# Substitutions in a minibinder against a GIY-YIG domain-containing protein

The target was a GIY-YIG domain-containing protein from Eubacteriales.

Target sequence: MKNYTYMVECSDGSLYTGWTNDIQKRMKAHNQGKGAKYTKSRLPVKLVYAEEHKTRQEAMQREYAIKQLTRVEKLKLISDLKERIHNDEVAGTSCHNK

Starting binder sequence: GEKEIKKELMKMINDKFDELEAKAEKNGKYAASEDYYLSFYELVNTKEFKEVASKDKEAKKLRQKAVDSEGMETLATAATQFIMYLQ

All structures and binding outcomes described here were computed, not measured.

## A to P at position 31

Changing A to P at binder position 31 was predicted to weaken binding. The backbone of this loop alanine had hydrogen-bonded to target T20 and N21, whereas proline made no lasting contact. Proline lacks an amide hydrogen and restricts the backbone, which may also explain why binder Y30 and E34 lost hydrogen bonds.

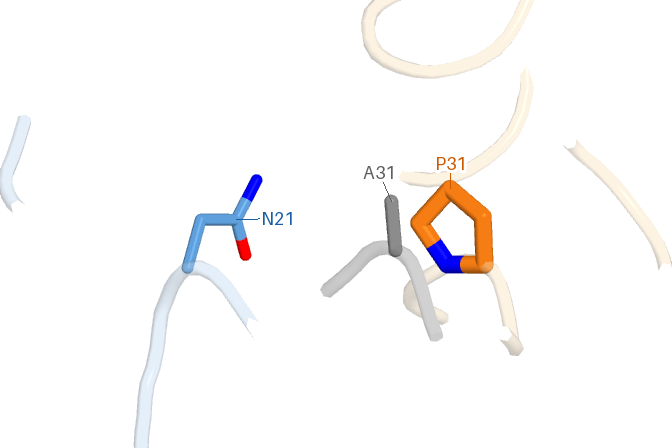
A to P at position 31 beside target N21, with the old side chain gray, the new one orange and the target blue. Here and below, any dashes link polar atoms that lie close in one sampled model; the discussion ignores those that don't recur across predictions.

## N to S at position 14 and E to H at position 34

The mutant with N to S at position 14 and E to H at position 34 ranked far below the starting design. N14, in helix 1, had hydrogen-bonded to target R56 and Q57, while E34, in helix 2, had bonded to target Y16 and formed a salt bridge with target R26. The mutant could not be placed reliably, so its contacts were unknown.

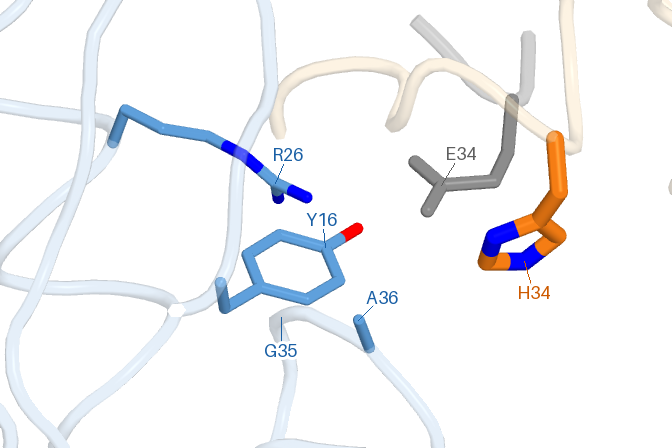
E to H at position 34, with target Y16, R26, G35 and A36.

## M to I at position 10 and G to A at position 28

With M to I at position 10 and G to A at position 28, the modelled interaction became much weaker. M10 in helix 1 and G28 in the loop had only grazed target Q57 and K25, respectively. Such slight contacts did not explain why no dependable binding arrangement emerged.

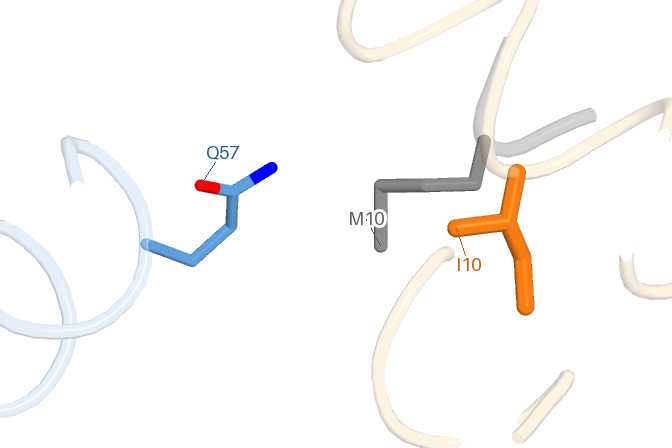
M to I at position 10, laid onto the earlier design's pose, with target Q57.

## E to D at position 21 and A to D at position 32

Combining E to D at position 21 with A to D at position 32 lowered the ranking. The shorter acid in helix 1 kept its salt bridge to target R56 but packed against target M1 instead of R56. In the loop, D32 stayed against target R26, adding a salt bridge to it and a hydrogen bond to target Y6. These added polar contacts brought no net benefit.

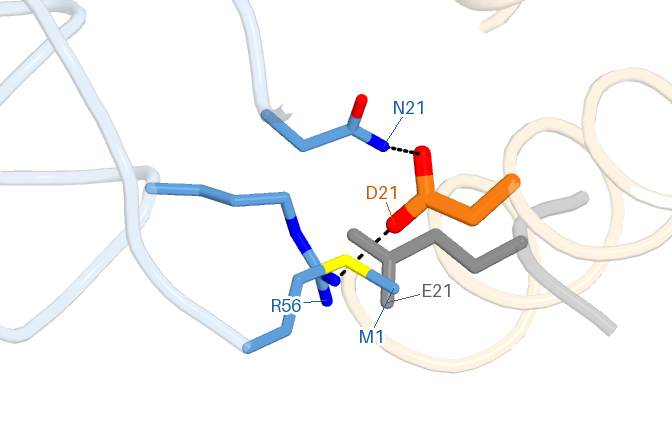
E to D at position 21, with target M1, N21 and R56.

## Y to W at position 30 and Y to H at position 37

Predicted binding weakened with Y to W at position 30 and Y to H at position 37. Tryptophan preserved the loop's packing against target K25, R26 and A29 but lost the hydrogen bond to R26. In helix 2, Y37 had bonded to target W19 and E63 and rested on M60; histidine scarcely reached them, probably because it is shorter.

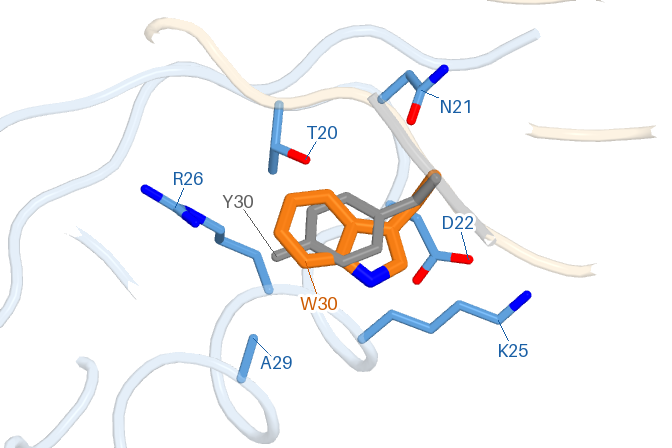
Y to W at position 30, with target T20, N21, D22, K25, R26 and A29.

## N to D at position 14 and E to V at position 34

Substituting N to D at position 14 and E to V at position 34 was predicted to weaken binding greatly. No reliable complex emerged. Aspartate lacks the amide of binder N14, and valine cannot reproduce the polar contacts of E34 with target Y16 and R26, so either could have contributed.

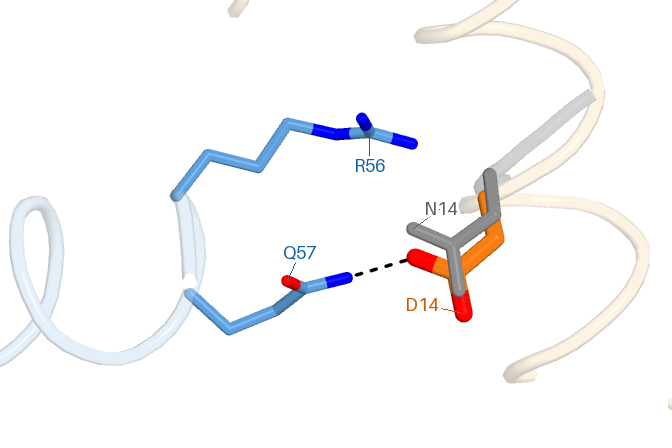
N to D at position 14, with target R56 and Q57.

## Y to N at position 30 and Q to Y at position 81

With Y to N at position 30 and Q to Y at position 81, the modelled interaction became much stronger, and this mutant replaced the start as the best design so far. N30 gave up packing against target R26 and A29 but stayed against K25, hydrogen-bonded to T20 and N21, and made a backbone bond to R26. In helix 5, Y81 kept the hydrogen bond to target Y64 and added packing against it. Either substitution could have outweighed the losses elsewhere, which included the salt bridge from binder E34 to target R26.

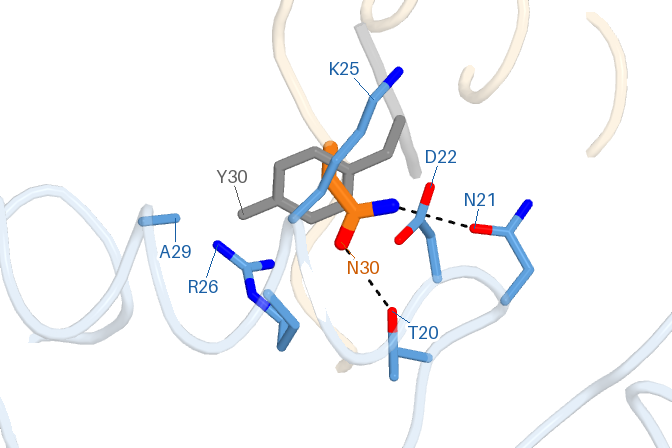
Y to N at position 30, with target T20, N21, D22, K25, R26 and A29.

## D to E at position 18 and A to L at position 79

Adding D to E at position 18 and A to L at position 79 to that design lowered the ranking sharply. D18 in helix 1 had formed a salt bridge with target R56, while A79 in helix 5 had no stable target contact. The longer acid might have misaligned the bridge, or leucine crowded the binder, but the mutant's placement was too uncertain to tell.

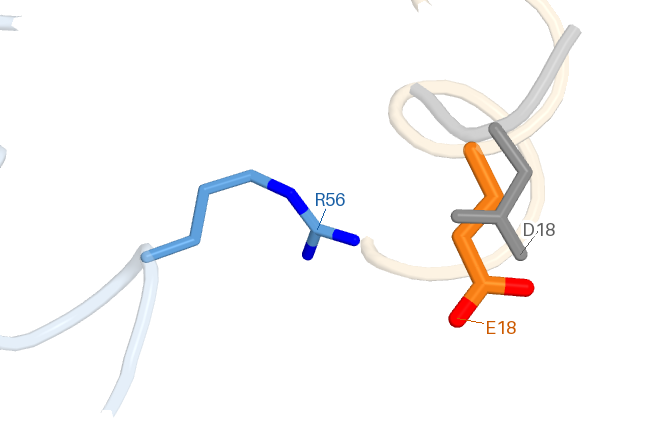
D to E at position 18, with target R56.

## N to D at position 14 and N to Y at position 30

The mutant carrying N to D at position 14 and N to Y at position 30 ranked below the best design so far. D14 made a salt bridge and a backbone hydrogen bond with target R56 but no longer bonded to Q57. The restored tyrosine packed more broadly, while bonding to target T20 and N21 passed to the backbone of binder A31.

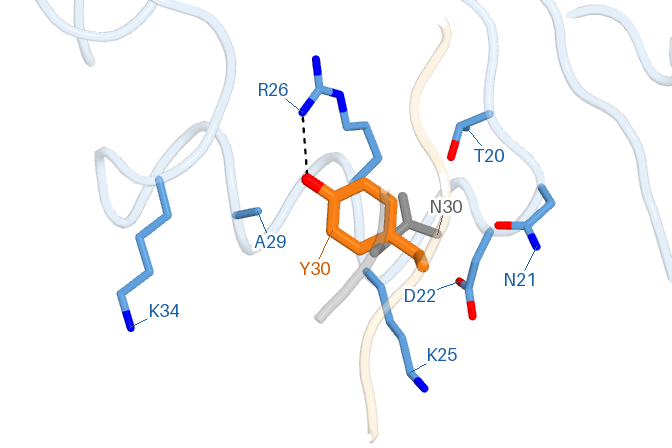
N to Y at position 30, with target T20, N21, D22, K25, R26, A29 and K34.

## E to D at position 21 and S to E at position 33

Together, E to D at position 21 and S to E at position 33 were predicted to weaken binding severely. E21 had engaged target N21 and R56, and S33 in helix 2 had lain against target W19 and bonded to E63. The mutant had no trustworthy placement. Because D21 had allowed one earlier, a plausible cause was the larger, negative E33 beside target E63.

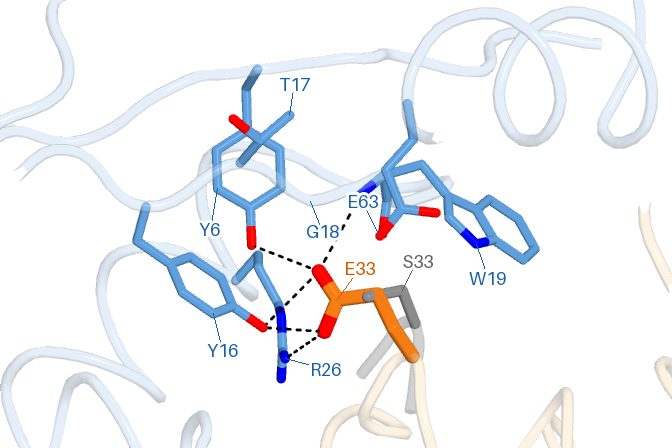
S to E at position 33, with target Y6, Y16, T17, G18, W19, R26 and E63.

## I to V at position 83

Changing I to V at position 83 strengthened the modelled interaction, and the substitution was carried forward. Like isoleucine, valine packed from helix 5 against target Q57 and M60. Binder M10 gained packing against Q57 as binder Q87 lost it, and N14 gained a backbone bond to target R56. The smaller side chain may have let helix 1 settle closer.

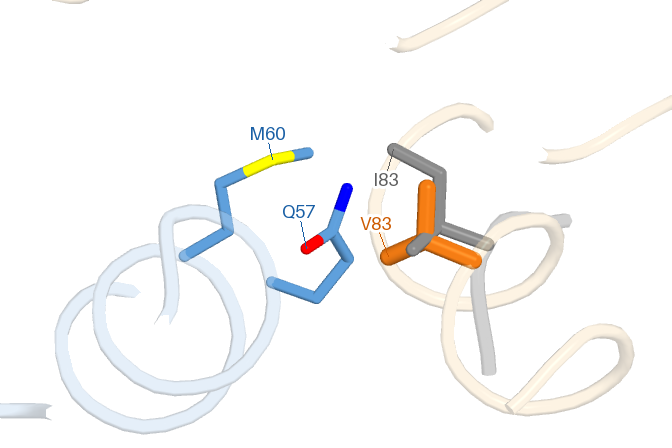
I to V at position 83, with target Q57 and M60.

## D to L at position 18 and Y to F at position 36

A far lower ranking followed D to L at position 18 and Y to F at position 36. Leucine could not keep the salt bridge and only brushed target R56, and binder N14 also lost its bonds to that arginine. F36 in helix 2 still packed against target W19 and now reached R56. Lost polar bonding around R56 seemed the likelier cause, although neither substitution was tested alone.

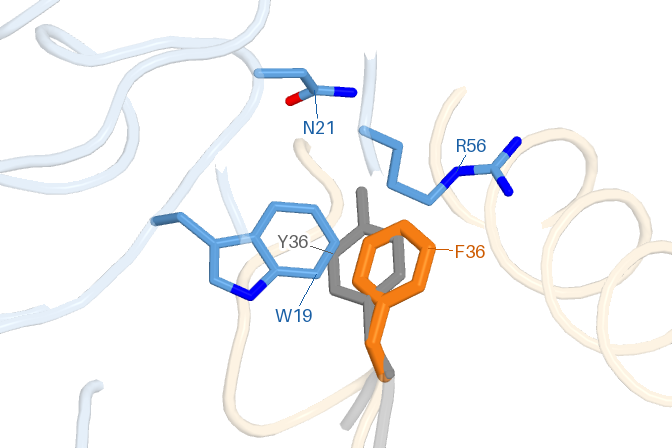
Y to F at position 36, with target W19, N21 and R56.

## M to Y at position 10 and N to Y at position 30

The modelled interaction became weaker with M to Y at position 10 and N to Y at position 30. Y10 lay against target Q57 as methionine had. Y30 added packing but lost asparagine's hydrogen bonds to target T20, N21 and the D22 backbone, suggesting that a broad ring compensated poorly for them.

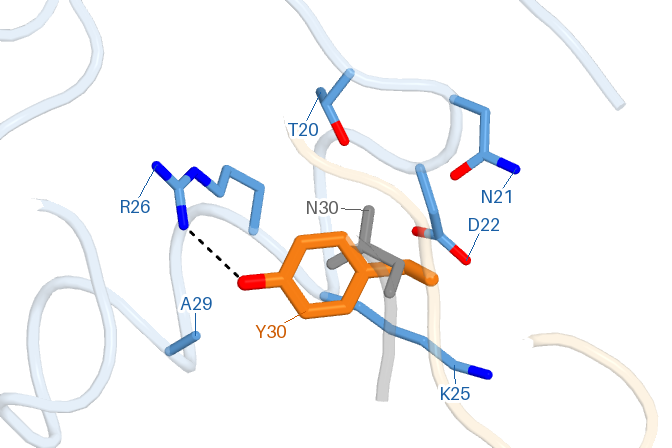
N to Y at position 30, with target T20, N21, D22, K25, R26 and A29.

## A to G at position 32 and A to S at position 76

The mutant with A to G at position 32 and A to S at position 76 ranked higher and became the best design so far. Loop residue 32 only skimmed the target, at R26 and G35 before and at W19 and R26 afterwards. Position 76 in helix 5 made no persistent contact in either form, so the contacts did not explain the gain.

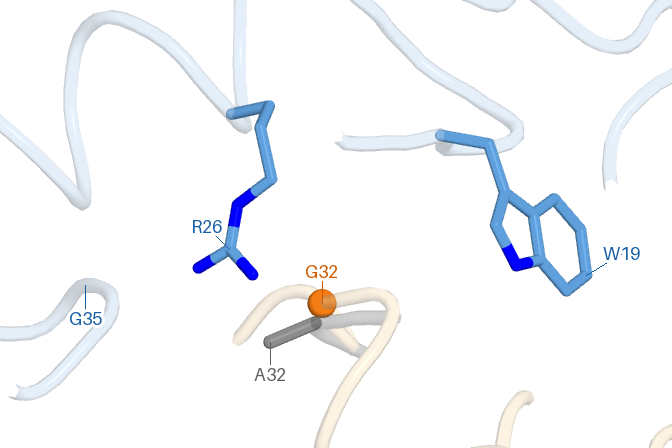
A to G at position 32, with target W19, R26 and G35.

## N to F at position 30

On its own, N to F at position 30 was predicted to weaken binding greatly. Phenylalanine rested against target D22 and K25 but made none of asparagine's hydrogen bonds to target T20, N21 and R26. Consistent with the tyrosine and tryptophan mutants, this suggested that the site favored compact hydrogen bonding over aromatic bulk.

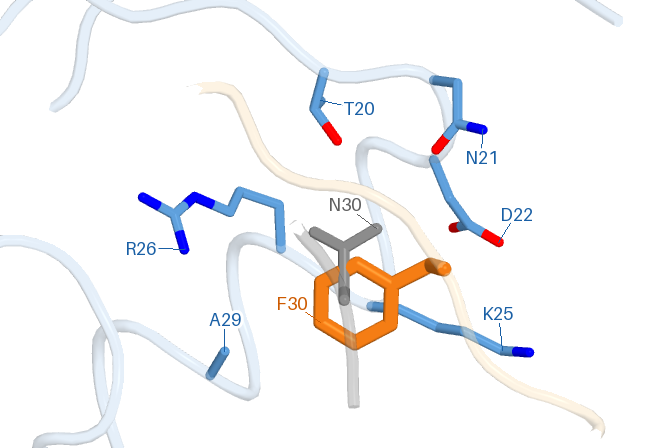
N to F at position 30, with target T20, N21, D22, K25, R26 and A29.

## E to M at position 34 and T to W at position 80

Pairing E to M at position 34 with T to W at position 80 made the modelled interaction much weaker. Methionine lost the hydrogen bond to target Y16 and found no stable replacement. W80 in helix 5 packed against target Q61 and Y64 as threonine had, but neighboring Y81 lost its bond to Y64, perhaps through crowding.

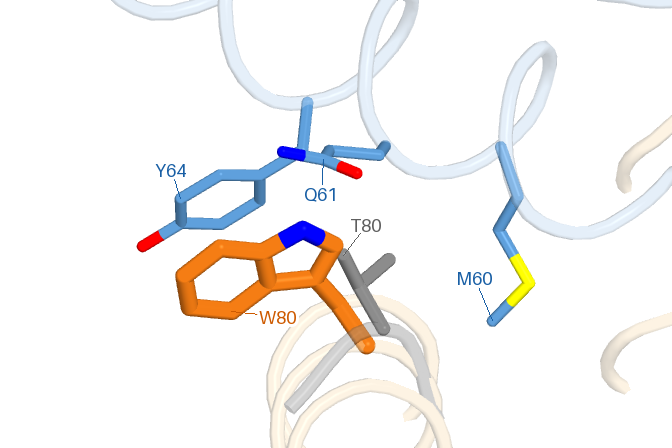
T to W at position 80, with target M60, Q61 and Y64.

## The resulting design and what the target favored

The best design overall ranked far above the start and had a confidently predicted interface. It carried Y to N at position 30, A to G at position 32, A to S at position 76, Q to Y at position 81 and I to V at position 83.

Final binder sequence: GEKEIKKELMKMINDKFDELEAKAEKNGKNAGSEDYYLSFYELVNTKEFKEVASKDKEAKKLRQKAVDSEGMETLSTAATYFVMYLQ

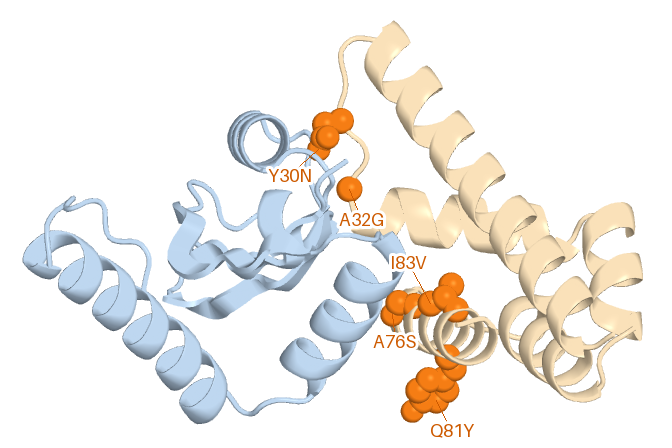
The whole final complex, with the target pale blue, the binder pale orange and side chains that differ from the start as orange spheres.

The predictions favored surrounding target R56 with the binder's acidic D18 and E21, polar N14 and aromatic F17. In the loop, they favored a small amide at position 30, bonding to target T20, N21 and R26. Helix 2 presented small S33 and aromatic Y36 and Y37 to target W19, with the S33 and Y37 hydroxyls suited to target E63 and the E34 carboxylate to target Y16. In helix 5, T77, T80 and aromatic Y81 gathered around target Y64, compact hydrophobic V83 met target Q57 and M60, and M84 covered target Q61.

Single substitutions argued most directly against proline at position 31 and phenylalanine at position 30. Less certainly, because the evidence came from paired substitutions, the predictions also disfavored replacing binder N14, D18, E34 or Y37, shortening E21, or placing an acid at position 33.